The surface this nanobody covers is a largely nonpolar patch of strands and loops, together with the neighbouring N-terminal segment, on a DUF861 domain-containing protein from Alphaproteobacteria.

Target: MTSRTILHQTDITNAPLIPAGQRKGRGAGDPQLRVMPIDTGSSGRIGLWECAPGGWPVIDRIDTEVCYTLSGRATLTDQDSGWAVEVAQGDLVILSVGWTCRWDVISPVTNIYVIF

Starting nanobody: QVQLVESVGGLVQPGDSLRLSCAASGPTDRILVTAWFRQVPGKEREFVSHITRGGIIYYADSVEGRFTISRDSAKRTVYLQMNTLAPEDTAAYYCAAPALEERGGVLTLSRFSWGQGTLVTVSS

Computed backbone of the complex, before any changes:
Amino acid sequence: MTSRTILHQTDITNAPLIPAGQRKGRGAGDPQLRVMPIDTGSSGRIGLWECAPGGWPVIDRIDTEVCYTLSGRATLTDQDSGWAVEVAQGDLVILSVGWTCRWDVISPVTNIYVIF
Amino acid sequence: QVQLVESVGGLVQPGDSLRLSCAASGPTDRILVTAWFRQVPGKEREFVSHITRGGIIYYADSVEGRFTISRDSAKRTVYLQMNTLAPEDTAAYYCAAPALEERGGVLTLSRFSWGQGTLVTVSS
């Protein structure tokens, strides 16, 4: 890498989010997704996603996703055990390879994501 | 600064196909997403499709199954293949790309760069 990318808080707040369809699944609502992927020229994916209230399953993840929540609230529920946790502003969650869970967005969520 | 130029559109009949291209120039390695929008005069601009730098693709419900977005990185061009065209697809089509730009010695997000638009007319 020969360049440096810095997003200040106002850059993140004003990021030009692009429609990315809706999450598909057997959840409540019609959770619309918007994204701003930010490629730094390295392996992995980095960016922002915003999702409206609603739910969807995550099945047998093939990668690791780290989400840091900038705003909003959601519940993550482990499919096998039924164990659930709330994720809100300031929380960081790691969605590990192989995990099967369900997202339920309660209020519109904006996350920074890193996927590798 | 990234610049985008759409191909010439056209007048076609219902059921026809047409391929649009969006050629990019400037620092195209900084493009994060390339998207297609369309606009009928007097209506709001409508999202059609996008392709991310990593190749993730989305379509609006109204075009899924009929339109295909693709990218030729060597030519710095994104294509929109429009099949089974109908009169409701008549619109000005725009490509758009948010990109990284340099500000204060670092790269940060730009606003969308937009093409000039190209008219597609499907006669009835």

Numbering runs sequentially along each chain, without an antibody scheme. All structures and binding outcomes here are computed predictions, not measurements. Each round makes substitutions in the working design, the best nanobody so far, and is compared with it.

Does L107Q tend to improve or spoil predicted binding? It tends to spoil it. In CDR3, Leu107 rests against target Thr5 and forms backbone hydrogen bonds with target Arg4 and Ile6. With glutamine, no reliable complex emerges. A nonpolar side chain may help secure this backbone pairing, so leucine stays.

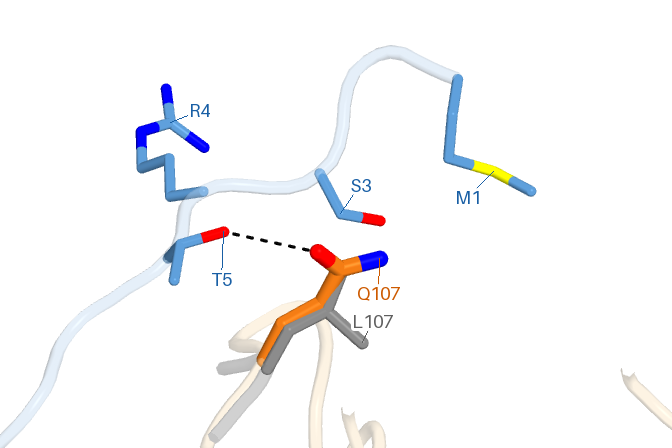
L107Q beside target Met1, Ser3, Arg4 and Thr5, with the old side chain gray, the new one orange and target residues blue. In every panel, a dashed line is a polar contact in that particular model; the text goes by what most predictions agree on, which may be fewer bonds.

Is H50I a predicted upgrade over the working design? No, it's a large downgrade. His50 in CDR2 touches target Ile18 and hydrogen-bonds to the backbone of target Pro19. Isoleucine's side chain cannot make that bond, which may explain why the variant finds no convincing placement.

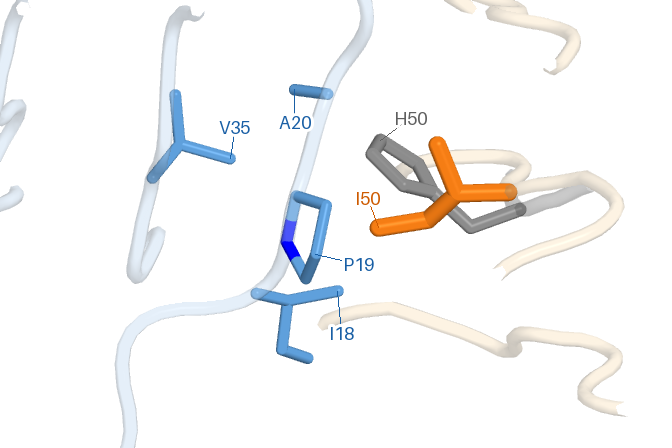
H50I near target Ile18, Pro19, Ala20 and Val35.

With L100F and V106T, would the modelled binder be stronger or weaker? Much weaker. In CDR3, Leu100 only grazes target Thr5, while Val106 lies against target Ile6. The pair adds bulk at one site and polarity at the other, and binding geometry becomes uncertain. Either could be responsible.

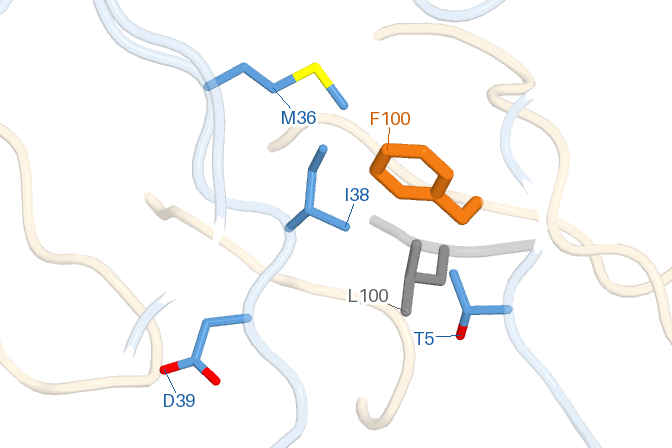
L100F near target Thr5, Met36, Ile38 and Asp39.

Does L100Y make this a weaker binder in the prediction? Yes, far weaker. Leucine's marginal contact with target Thr5 gives way to a complex that cannot be modelled reliably. Both aromatic variants at this position fare badly, suggesting little room for a ring.

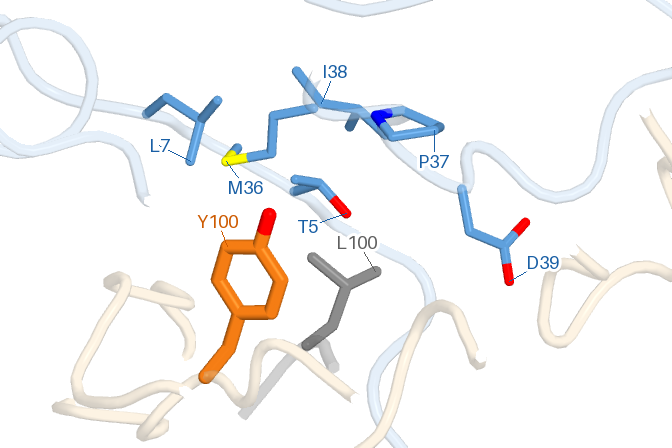
L100Y among target Thr5, Leu7, Met36, Pro37, Ile38 and Asp39.

Do P98A and F112D tend to help or harm computed binding? They harm it greatly. In CDR3, Pro98 meets target Ile18 and Met36, and Phe112 covers target Pro16 and Ile18. The variant has no dependable placement. Shrinking one side chain and charging the other plausibly undermines this hydrophobic cluster.

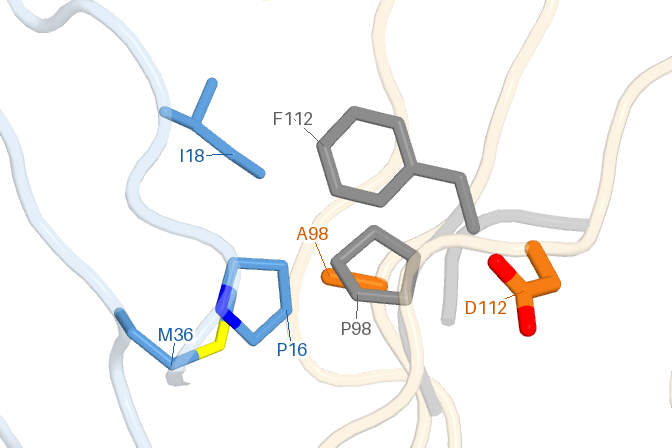
P98A and F112D laid onto the earlier design's pose, with target Pro16, Ile18 and Met36.

Are L32I and S110V an expected upgrade? No, a steep downgrade. Leu32 in CDR1 leans on target Ile38, and Ser110 in CDR3 just brushes target Pro16. Afterwards the interface is too uncertain to read. Both new side chains branch close to the backbone and might disturb the loops, but the old contacts offer no clear explanation.

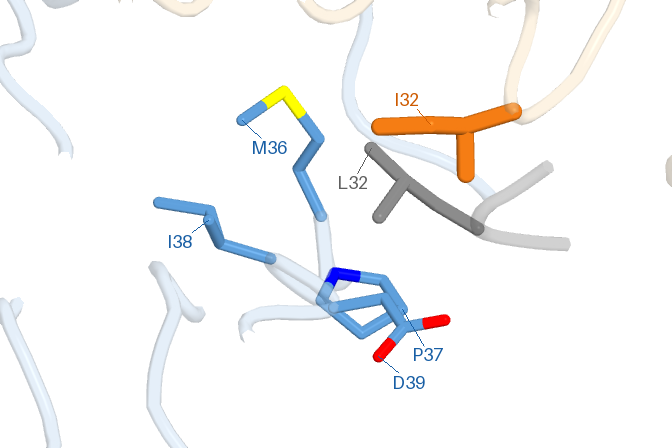
L32I near target Met36, Pro37, Ile38 and Asp39.

Would Y58R give a stronger or weaker predicted binder? Far weaker. Tyr58 in CDR2 lays its ring against target Ala20, whereas the arginine variant yields no trustworthy complex. A flexible, charged side chain probably suits this nonpolar spot poorly.

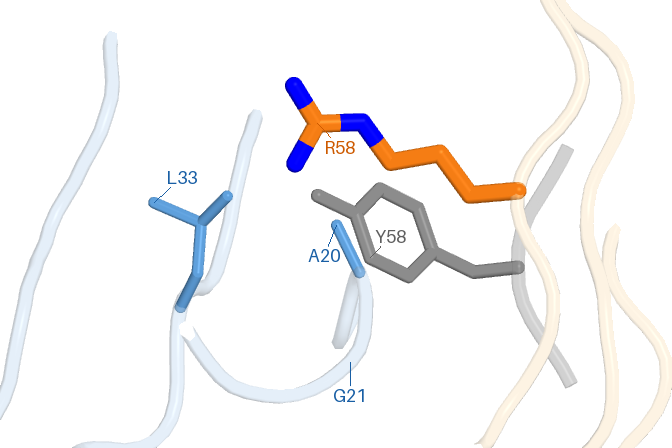
Y58R near target Ala20, Gly21 and Leu33.

Does L107M weaken modelled binding? Not weaker, just about equivalent. Met107 retains the backbone bonds to target Arg4 and Ile6 and the contact with Thr5, and also reaches target Ser3. A flexible nonpolar side chain seems sufficient here. With no clear gain, the starting nanobody remains the working design.

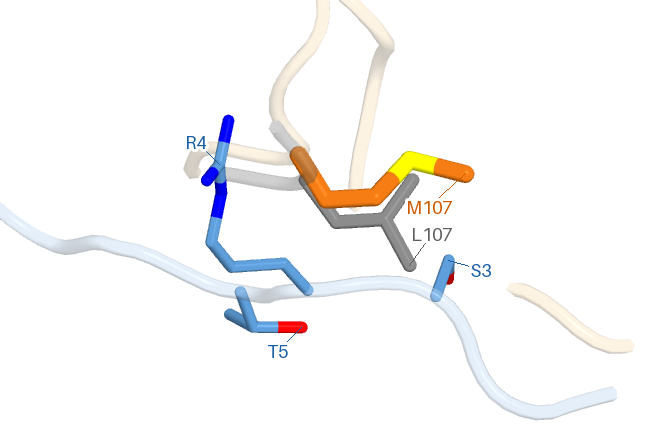
L107M beside target Ser3, Arg4 and Thr5.

Do E101R and R111G tend to improve or spoil predicted binding? They tend to improve it, and both carry forward. Neither CDR3 position touches the target consistently, before or after. Elsewhere, nanobody Arg53 gains a hydrogen bond to the backbone of target Asp39, and nanobody Pro98 reaches target Pro16. The benefit may be indirect, through loop shape or charge distribution.

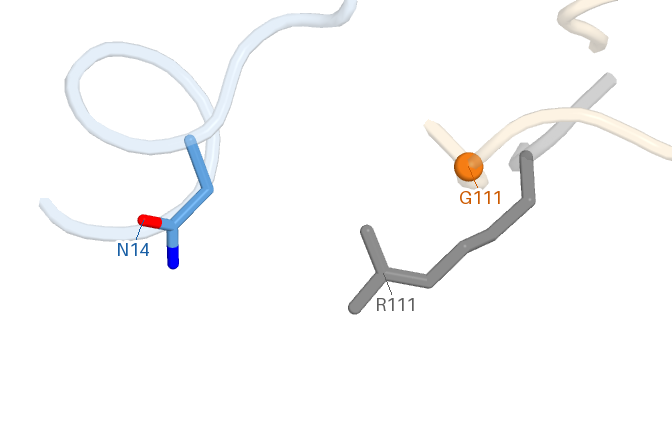
R111G near target Asn14.

Are T52S and P98V a computed upgrade over the working design? Yes, and both are kept. Ser52 in CDR2 preserves threonine's contact with target Pro37. Val98 stays against target Pro16 and Met36 but lets go of Ile18. Other contacts also disappear, including nanobody Arg53's new hydrogen bond, so the contacts do not account for the gain.

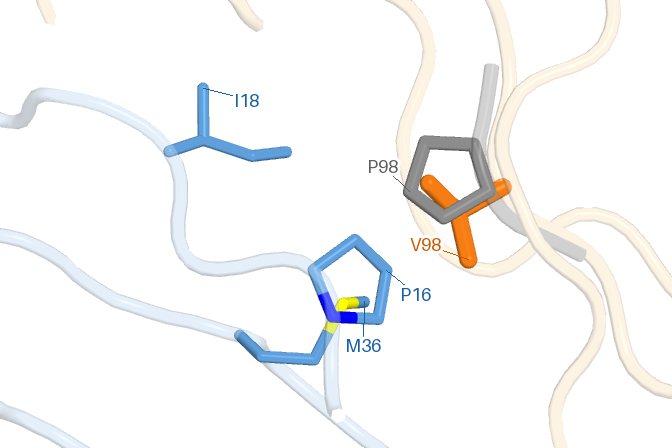
P98V beside target Pro16, Ile18 and Met36.

With G105H and L109Y in CDR3, would predicted binding be stronger or weaker? Weaker. Gly105 makes backbone hydrogen bonds to target Thr2 and Arg4, and histidine keeps only the Arg4 link. Tyr109 extends leucine's contacts with target Leu7 and Ala15 to Pro16, Met36 and Ile38. However, nanobody Leu107 loses target Thr5, and nanobody Thr108 loses its bond to the backbone of target Ile6. The added bulk may loosen CDR3 from the N-terminal segment, so both substitutions are dropped.

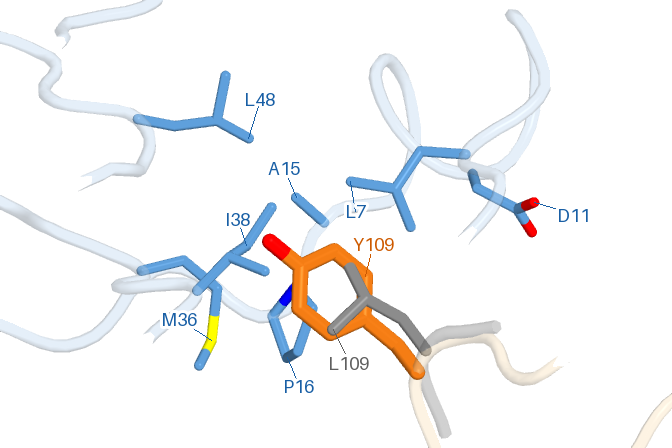
L109Y among target Leu7, Asp11, Ala15, Pro16, Met36, Ile38 and Leu48.

Does V106H make the modelled binder weaker? Not weaker; stronger, in fact, and it joins the working design. Histidine touches target Arg4 and Ile6, just as valine does, while framework Phe47 loses target Ile18. The ring may fit this partly polar site better, though no new contact explains the improvement.

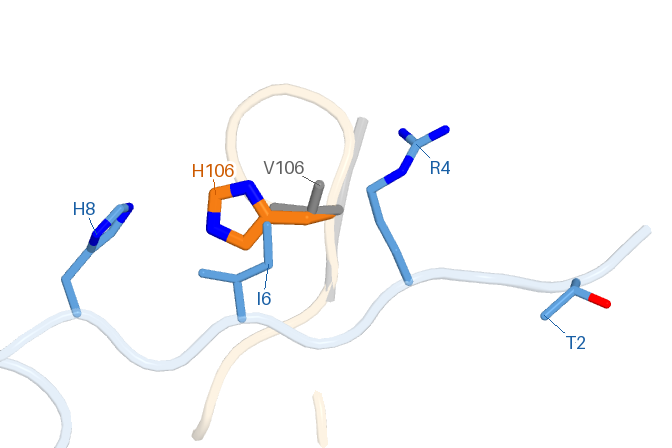
V106H beside target Thr2, Arg4, Ile6 and His8.

Do V98E and F112I tend to improve or spoil computed binding? They spoil it badly. Glu98 still meets target Pro16 and Met36, but brings a carboxylate against nonpolar side chains, probably a costly place for a charge. Ile112 keeps target Pro16 and loses Ile18, and nanobody Leu109 parts from target Met36 and Ile38.

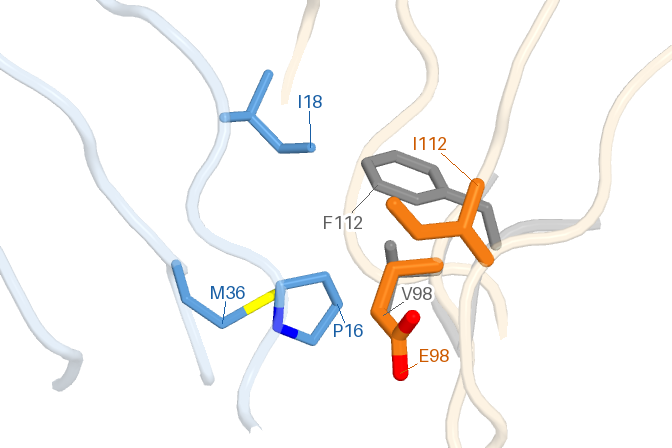
V98E and F112I near target Pro16, Ile18 and Met36.

Are Y58P and F112I a predicted upgrade? No, they're a sideways move, and neither is adopted. Pro58 holds on to target Ala20 but gives up tyrosine's contact with Val35. Ile112 again keeps Pro16 without Ile18, while framework Phe37 gains target Pro19. Since F112I is tolerated here, Glu98 looks the likelier cause of the previous round's drop.

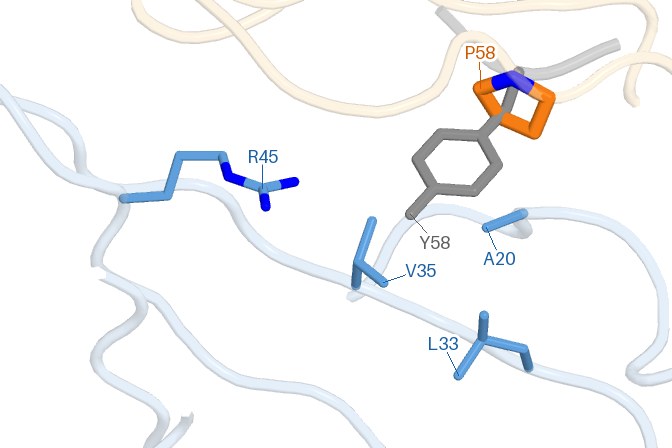
Y58P near target Ala20, Leu33, Val35 and Arg45.

With H106D and L109Q, would the expected binding be stronger or weaker? Much weaker. Asp106 forms a salt bridge with target Arg4 and still touches Ile6. Gln109 hydrogen-bonds to the backbone of target Asp11, but surrenders leucine's contacts with target Leu7, Ala15, Met36 and Ile38. Nanobody Gly105 also loses its bond to Arg4. The new polar links apparently cannot repay these losses.

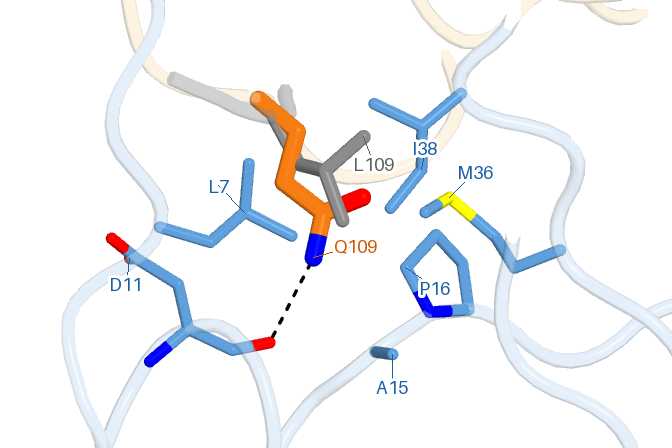
L109Q among target Leu7, Asp11, Ala15, Pro16, Met36 and Ile38.

Do R53Y and F112L weaken predicted binding? No, they strengthen it, and both are retained. In CDR2, Arg53 by now only skims target Asp39 and Thr40, and tyrosine similarly skims Asp39 and Gly41. Leu112 sits more lightly than phenylalanine on target Pro16 and Ile18. Meanwhile, nanobody Val33 regains target Pro37 and framework Phe37 reaches target Pro19. The nanobody may be settling differently, but neither substitution can be credited alone.

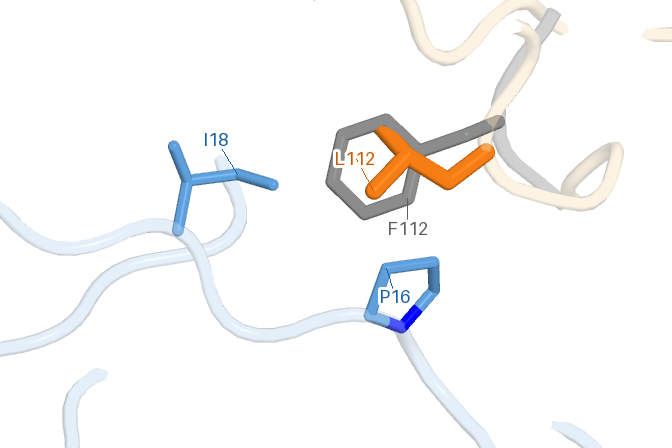
F112L beside target Pro16 and Ile18.

Do H50W and L107F tend to improve or spoil modelled binding? They tend to spoil it. Trp50 preserves histidine's contact with target Ile18 and its bond to Pro19, and adds target Val35 and Pro37. Phe107 keeps the backbone pairing but loses leucine's contacts with target Thr2 and Thr5. Nanobody Phe47 and Tyr58 also lose target Ala20 and Leu33, respectively. The larger rings may displace their neighbours, and the pair is left behind.

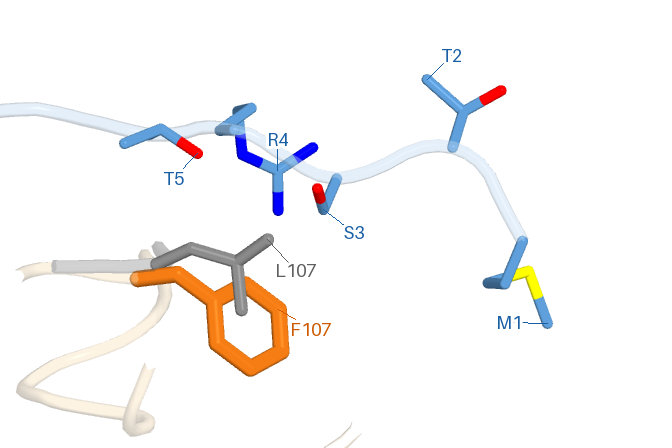
L107F beside target Met1, Thr2, Ser3, Arg4 and Thr5.

The best design overall carries T52S, R53Y, P98V, E101R, V106H, R111G and F112L. Its predicted binding is far better than the starting nanobody's, and its interface is modelled with confidence.

Final nanobody: QVQLVESVGGLVQPGDSLRLSCAASGPTDRILVTAWFRQVPGKEREFVSHISYGGIIYYADSVEGRFTISRDSAKRTVYLQMNTLAPEDTAAYYCAAVALRERGGHLTLSGLSWGQGTLVTVSS

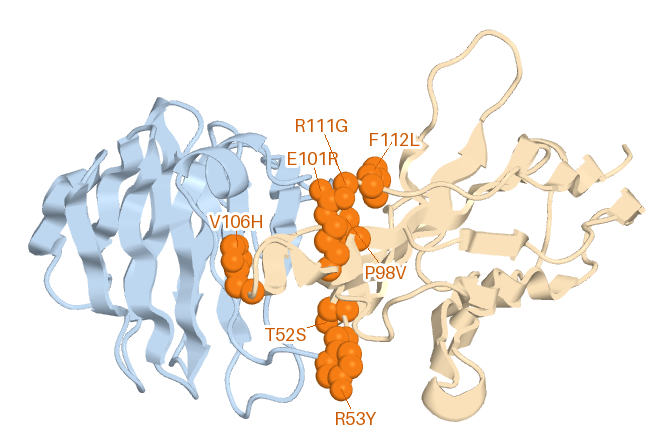
The whole final complex, with the target pale blue, the nanobody pale orange and side chains that differ from the start as orange spheres.

The predictions favor a binder whose CDR3 pairs with the target's N-terminal segment. Nanobody Gly105, Leu107 and Thr108 supply hydrogen bonds along target Thr2, Arg4 and Ile6, and Thr108 also bonds to target Asp11. Histidine suits position 106, and leucine or methionine suits 107.

On the nonpolar patch, they favor moderately sized hydrophobic side chains: nanobody Val98 against target Pro16 and Met36, Leu109 against Leu7, Ala15 and Ile38, and Leu32 against Met36 and Ile38. Nanobody His50 offers a compact hydrogen-bond donor to target Pro19, with Phe37, Phe47 and Tyr58 covering the target's Pro19 and Ala20 region.

They disfavor aromatic rings at nanobody position 100, arginine at 58, glutamine at 107 and loss of the donor at 50. Less certainly, because the evidence comes from paired substitutions, they disfavor acids at 98 or 112 and a polar or bulkier residue at 109. Extra contacts appear to be worth little when they cost the backbone pairing or the hydrophobic fit.